# Edits to a minibinder against the endopeptidase CwlK

The target was the peptidoglycan L-alanyl-D-glutamate endopeptidase CwlK from Formivibrio citricus.

Target sequence, possibly a single domain: MAFVLQIGDLHSIPSLMPASDTRHTHIQLALTEEKLVPPLPLPPESFVGVFAERPSLANADRDWGKLNQDFVQVVLTVIEKLRQRGYPMALLEGYRSPERQDALYENGGVTKAKGGHSQHQFGLAVDLAPVRDGKVVISERDTWAMEAYRALGEEAEALGLTWGGRWSFRDYGHIERTGRTRSFPDRN

Starting binder sequence: EEEVDFEAFMSRFKSNLEKYAEDPELLDETALAYKKIFRDLYFDDDISDEEFEEFFRRFEEFYEEAVQ

Structure prediction before any mutation:
Amino acid sequence: MAFVLQIGDLHSIPSLMPASDTRHTHIQLALTEEKLVPPLPLPPESFVGVFAERPSLANADRDWGKLNQDFVQVVLTVIEKLRQRGYPMALLEGYRSPERQDALYENGGVTKAKGGHSQHQFGLAVDLAPVRDGKVVISERDTWAMEAYRALGEEAEALGLTWGGRWSFRDYGHIERTGRTRSFPDRN
Amino acid sequence: EEEVDFEAFMSRFKSNLEKYAEDPELLDETALAYKKIFRDLYFDDDISDEEFEEFFRRFEEFYEEAVQ
């Protein structure tokens, strides 16, 4: 046990122990930062109708272990801050293999793309969506979901991440660590 | 290397939006999926800056037509 600093530990230290013991306990409070643990996957019920009608999401990789682990800690910090603000978020897609990128292109009718530059392929991007009443809500027409996406942008940018909602395409669920070789025009 | 056929991509996008026009959730998911595919193509230098601007304009047009 050790306290380096504890703001808000107002009650117990002076009243419980001799003054010298209290000071040693108080001083060592902040020796360890805890690693955040990724949430368990949402149950299939949270995606009712989504995967059957939107197969591309069904094949998305949601294994946090395939992402850059320092990036994961920043993303989990963002998710926890959003949960505290009333906007629980779920991972829709994390790592994207080159094979999955090719499949996504083919589903869009694209057979001759170069590939290779998505931050998802480096484990440095995630697509998130807010969750309401146990269901994923991705609609940009939903007022509450848009509040959640804007809050996502605020928290992600405060921690130095890039938020896709700033892009002209308005990719509201996307956050990434910078390294992009080509910028999209900003629409504000 | 051959280039992406932009007009074929846009035609496919429009067709899929029209196909799902009566299902708002599927329509929105389709629009999101094509937006992400197009972003990846632009990021990978598979489309020109001119095609990027034209996609944005047609995206709004096609989407609004589908939801009317």

All structures and binding effects described here were predicted, and none were measured.

## Helix 2 and its flanking helices

The predicted consequence of A33I+F52L was much stronger binding than in the starting design. In binder helix 2, A33 had no stable partner, whereas the larger isoleucine reached target S56. In helix 3, leucine kept the contacts of F52 with target F169 and F184 but gave up P185. Elsewhere, binder F9, D28 and E29 gained packing, while binder D40 and D44 lost some. Better filling of the space beside helix 2 may have helped, although neither edit was tested alone. This mutant became the template, the design on which further edits were made.

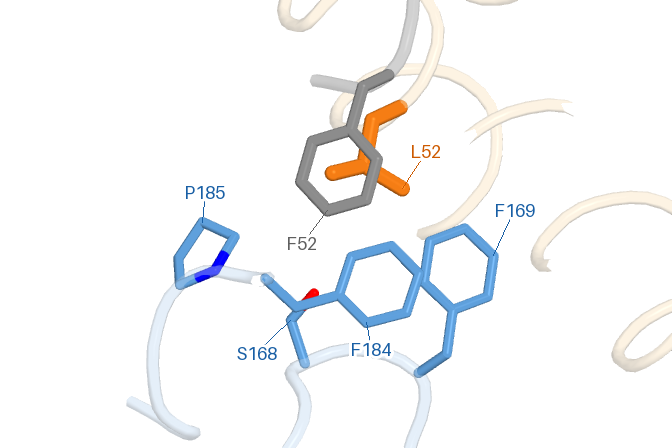
Binder edit F52L is shown beside target F169, F184 and P185, with the old side chain gray, the new one orange and target residues blue. These views use one predicted model apiece and draw its polar contacts as dashes; the text follows the consensus of the predictions, so the two can differ.

With Y20I+Y42N, affinity was expected to fall far below that of the template. Binder Y20 in helix 1 had only grazed target R54, while Y42 in helix 2 had rested against target R182 and F184. The mutant could not be placed reliably on the target, so its contacts were unknown. Asparagine lacks the broad ring that suits arginine and phenylalanine neighbours, which offered one explanation, but Y20I may also have contributed. Neither edit was kept.

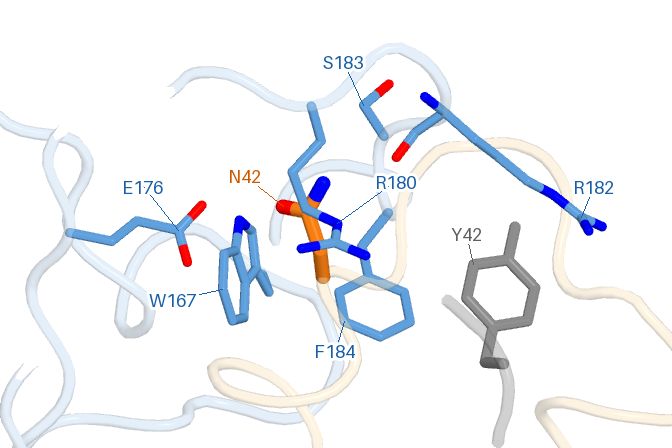
Binder edit Y42N is overlaid on the template's pose near target R180, R182 and F184.

R12K+K36Q left predicted affinity at about the template's level. In binder helix 1, R12 had lain against target G108 and G109, and lysine lay against N107 and G108 instead. In helix 2, K36 had formed a salt bridge with target D127 while sitting close to the like charge of target R96. Glutamine hydrogen-bonded to D127, so the loss of attraction may have been offset by relief from repulsion. Binder D44 also lost its salt bridge to target K112. The template was unchanged.

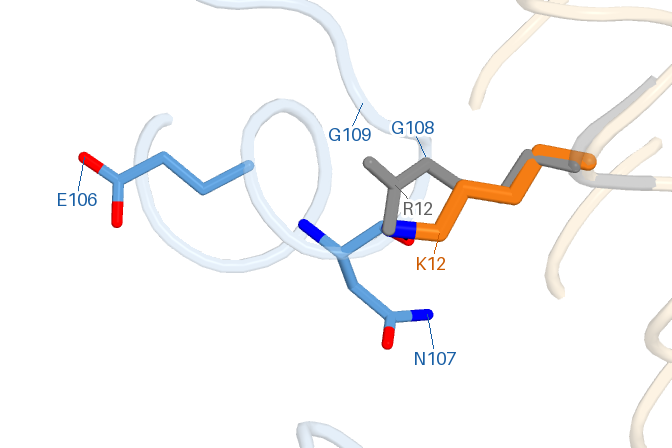
Binder edit R12K is shown with target E106, N107, G108 and G109.

According to the prediction, N16S+K35V made the binder far worse at holding the target. Binder N16 in helix 1 had made only marginal contact with target R54. K35 in helix 2, however, had paired with target E140 and hydrogen-bonded to the backbone of target F169 and R170. No dependable complex emerged. A short, nonpolar valine can make none of those bonds and is less suited to a helix, so K35V seemed the likelier cause. Both edits were discarded.

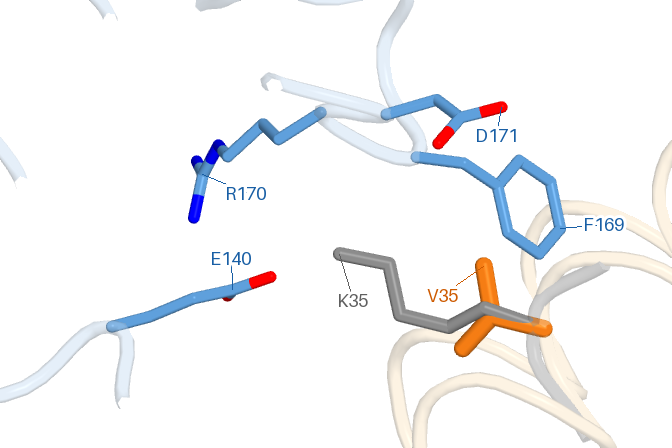
Binder edit K35V is overlaid on the template's pose beside target E140, F169, R170 and D171.

Relative to the template, Y20W+F43Q gave a much poorer predicted binder. Binder Y20 had been at the fringe of the interface, whereas F43 in helix 2 had nestled against target W167, R180 and F184. The mutant's placement was uncertain. Polar glutamine was plausibly a poor substitute for a ring on this largely aromatic surface, though the bulk of tryptophan at position 20 could also have mattered. The template stood.

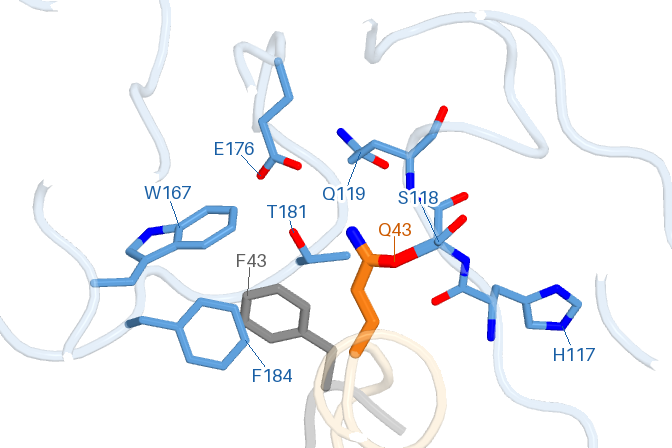
Binder edit F43Q is shown among target H117, S118, W167 and F184.

## The middle of helix 2

In sum, L32F+F38I was a neutral change in modelled binding. Binder L32 had touched target I138, and phenylalanine extended that packing to target L57 and L92. Conversely, binder F38 had leaned on target F169, and isoleucine found no lasting partner. Binder K35 also lost its bond to the backbone of target R170, and binder F43 its contact with target W167. Gains and losses may have cancelled, and the edits were not carried forward.

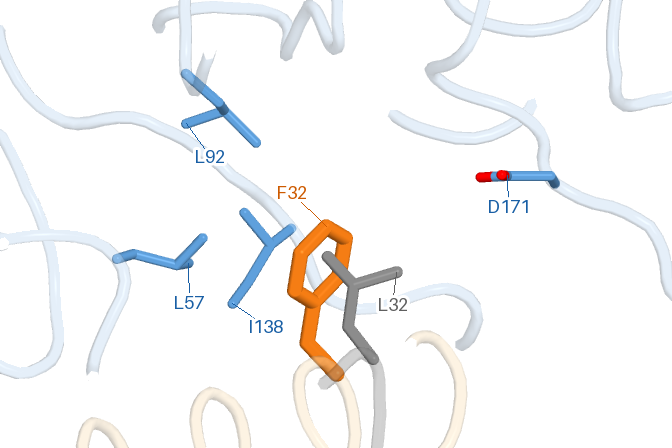
Binder edit L32F is shown with target L57, L92, I138 and D171.

The computed consequence of K36Q+R39Q was strengthened binding. Binder Q36 again replaced the salt bridge to target D127 with a hydrogen bond and removed a positive charge near target R96. Binder Q39 likewise exchanged a salt bridge to target D171 for a hydrogen bond, staying against W167 and F169 but leaving F184. Near the start of helix 2, binder E25, L26 and E29 gained packing against target K135, A52 and G49, respectively.

Neutral amides may have suited this site because they could bond to its aspartates without repelling the nearby arginine. K36Q had brought no gain alongside R12K, which pointed to R39Q or to the pairing, without isolating either. This mutant became the template.

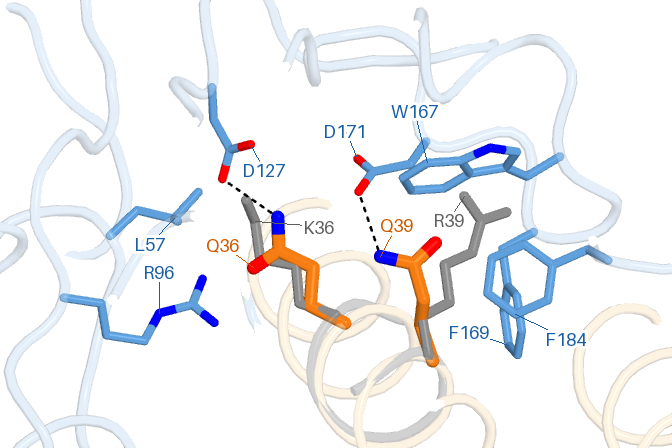
Binder edits K36Q+R39Q are shown with target R96, D127, W167, F169 and D171.

## The acidic end of helix 2 and the face of helix 3

With Y34F+D40E, affinity was expected to decrease sharply. The binder's Y34 had hydrogen-bonded to the backbone of target N107 and lain against G108. Binder D40 had formed a salt bridge with target R96, hydrogen-bonded to Q101 and touched Y105. No trustworthy arrangement was found for the mutant. Removing the tyrosine hydroxyl, lengthening the acid, or both could have upset these distance-sensitive bonds. The template was retained.

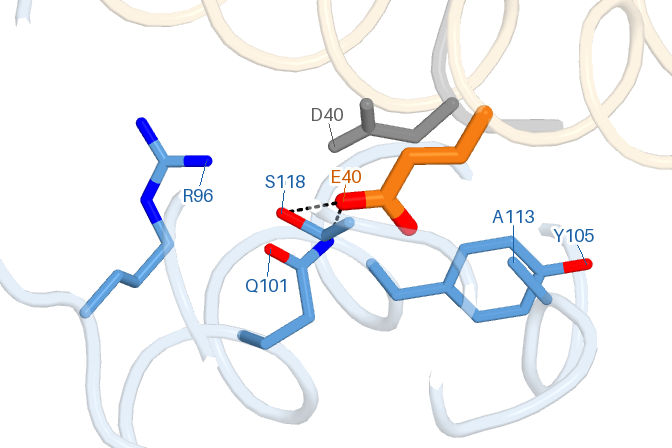
Binder edit D40E is shown beside target R96, Q101, Y105 and S118.

D44N+F56Y left predicted affinity diminished versus the template. Binder D44, at the end of helix 2, had hydrogen-bonded to target Y105 and H117 and paired with K112. Asparagine kept the Y105 bond and reached the backbone of target K114 and H117, but the salt bridge vanished, as did that between binder D46 and target K112. In helix 3, Y56 preserved the packing of F56 against target S168 and F169 and added bonds to their backbone. The new hydrogen bonds apparently did not make up for the lost charge pairing or the cost of taking a hydroxyl out of water. Neither edit was adopted.

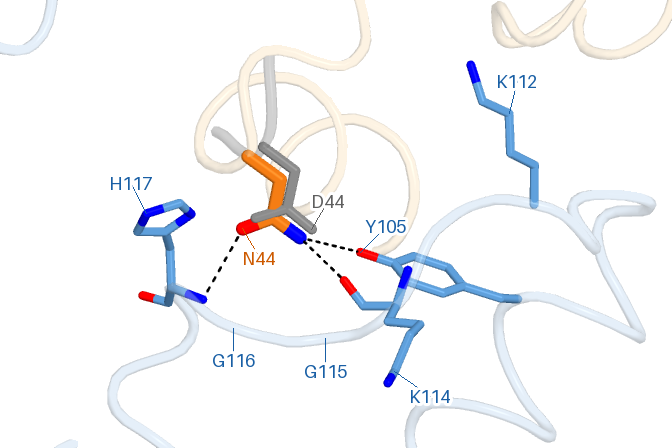
Binder edit D44N is shown with target Y105, K112, K114 and H117.

According to the prediction, D49K+F56Y made the binder much worse at holding the target. Position 49 in binder helix 3 had no persistent contact as either aspartate or lysine. This time Y56 left target S168 and F169 to touch and hydrogen-bond to R170. The binder shifted, gaining a salt bridge from its D45 to target R187 but losing one from its K19 to target E53, along with packing of its L26 against target G49 and A52. The charge reversal may have acted at a distance, but the contacts did not establish why the binder moved. The template stayed in place.

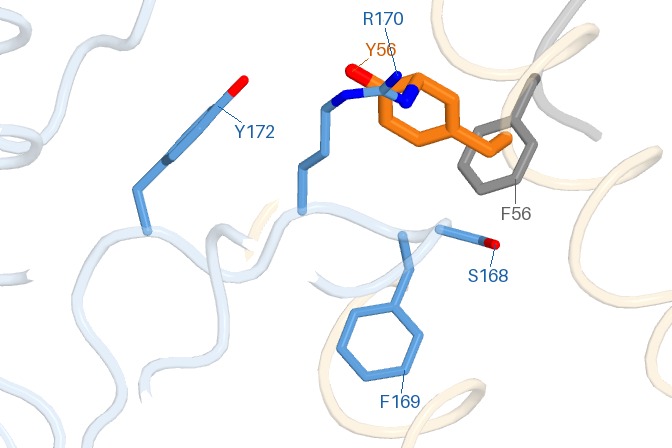
Binder edit F56Y is shown beside target S168, F169, R170 and Y172.

## Helices 1 and 2 along the target's loops

Relative to the template, R12K+F56Y produced a poorer predicted binder. Binder K12 kept the arginine's contact with target G108 but not G109. Binder Y56 stayed against target S168 but exchanged F169 for R170, to which it hydrogen-bonded. The packing recently gained by binder E25, L26 and E29 disappeared. Every mutant carrying F56Y had fared worse, suggesting that an unsubstituted ring better suited this spot, although another edit was always present. The pair was dropped.

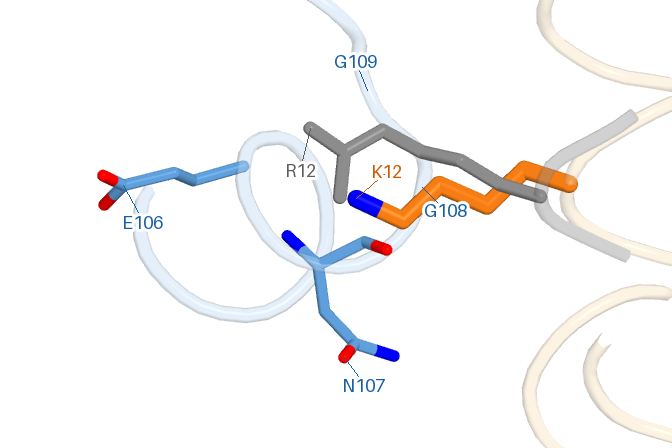
Binder edit R12K is shown against the target stretch from E106 to G109.

Overall, Q39G+D44N was a large setback for modelled binding. Binder Q39 had fitted against target W167 and F169 while bonding to D171, and binder D44 had engaged target Y105, K112 and H117. The mutant had no reliable bound position. Because D44N had appeared in a milder loss, glycine plausibly added damage by deleting a well-placed side chain and loosening helix 2. The template was kept.

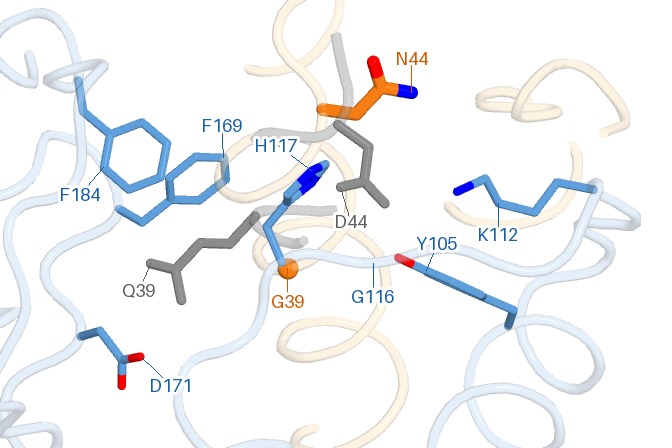
Binder edits Q39G+D44N are overlaid on the template's pose near target Y105, K112, H117, F169 and D171.

The predicted consequence of R12K+P24L was greatly weakened binding. Binder R12 had covered target G108 and G109, while P24, at the start of helix 2, had no consistent target partner. No credible complex was obtained, and the old contacts did not explain so large a loss. R12K had been tolerated alongside K36Q, so the proline may have mattered indirectly, perhaps by setting the turn into helix 2. Both edits were set aside.

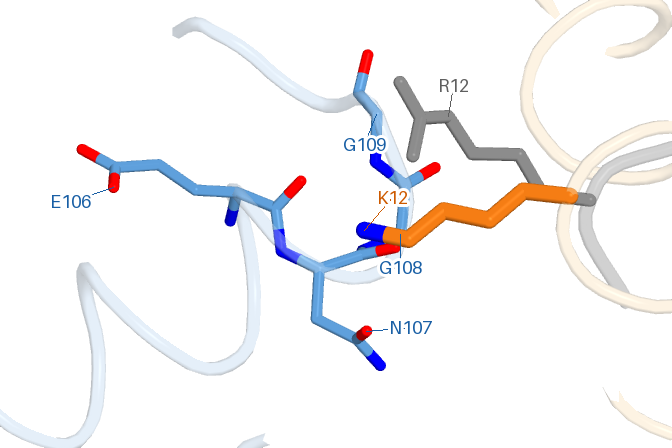
Binder edit R12K is overlaid on the template's pose beside target N107, G108 and G109.

With E25D+D40E, affinity was expected to decrease. Early in binder helix 2, the shorter D25 kept the contact with target V48 and the salt bridge to K135, but no longer packed against that lysine. The longer binder E40 retained target R96 and Y105 and reached S118, but lost the hydrogen bond to Q101. Binder K19 and L26 also lost contacts, although binder F43 gained one with target R182. Both edits conserved charge, so side-chain length probably mattered at one or both sites. The template remained.

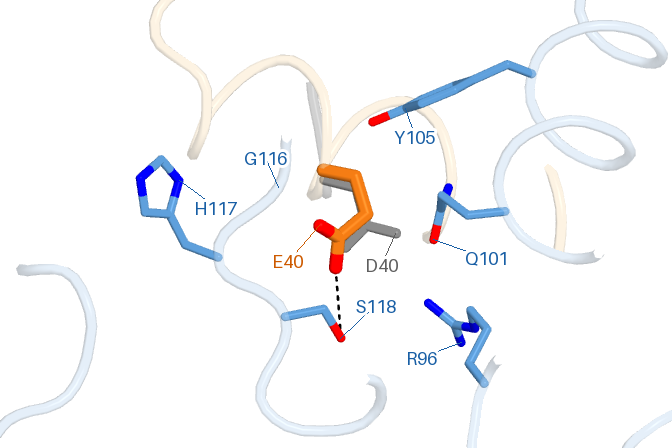
Binder edit D40E is shown with target R96, Q101, Y105, H117 and S118.

Y34F+F43A left computed affinity far below the template's. In binder helix 2, Y34F removed the hydroxyl suited to bonding with the backbone of target N107, and F43A removed the ring that had met target W167 and R180. The mutant could not be positioned with confidence. Both positions had featured in earlier large losses, so either edit could have been responsible, and neither was kept.

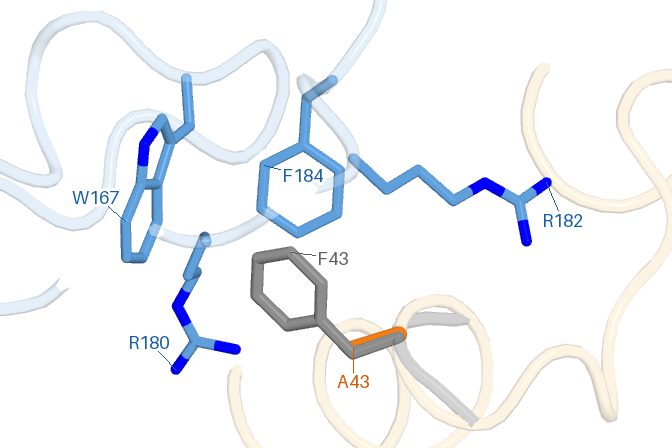
Binder edit F43A is overlaid on the template's pose near target W167, R180, R182 and F184.

## The whole interface

The best design carried A33I+K36Q+R39Q+F52L. It was predicted to bind far better than the starting design, and its interface was modelled with confidence.

Final binder sequence: EEEVDFEAFMSRFKSNLEKYAEDPELLDETALIYKQIFQDLYFDDDISDEELEEFFRRFEEFYEEAVQ

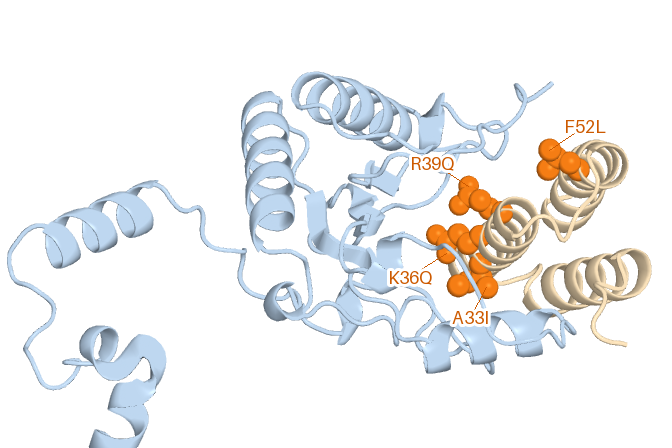
The whole final complex is shown with the target pale blue, the binder pale orange and the side chains of A33I+K36Q+R39Q+F52L as orange spheres.

The predictions favored an interface carried by binder helix 2, although paired edits left individual preferences as inferences. At its centre they favored isoleucine at 33, finally lying against target L57 and L104, and neutral hydrogen-bonding glutamines at 36 and 39 facing target D127 and D171. The preferred designs kept charge elsewhere, with binder K35, D40 and D44 meeting target E140, R96 and K112, respectively, and kept the hydroxyl of binder Y34 for the backbone of target N107. The target surface around W167, F169 and F184 was best served by aromatic or nonpolar side chains, namely binder Y42 and F43, supported by L52 and F56 from helix 3.

The predictions disfavored mutants that shortened binder K35 or Q39, removed the rings at 42 or 43, lengthened D40, neutralized D44, or removed the hydroxyl at 34 or added one at 56. They also argued for caution at binder P24 and D49, where edits accompanied large predicted losses even though neither residue steadily touched the target in the template.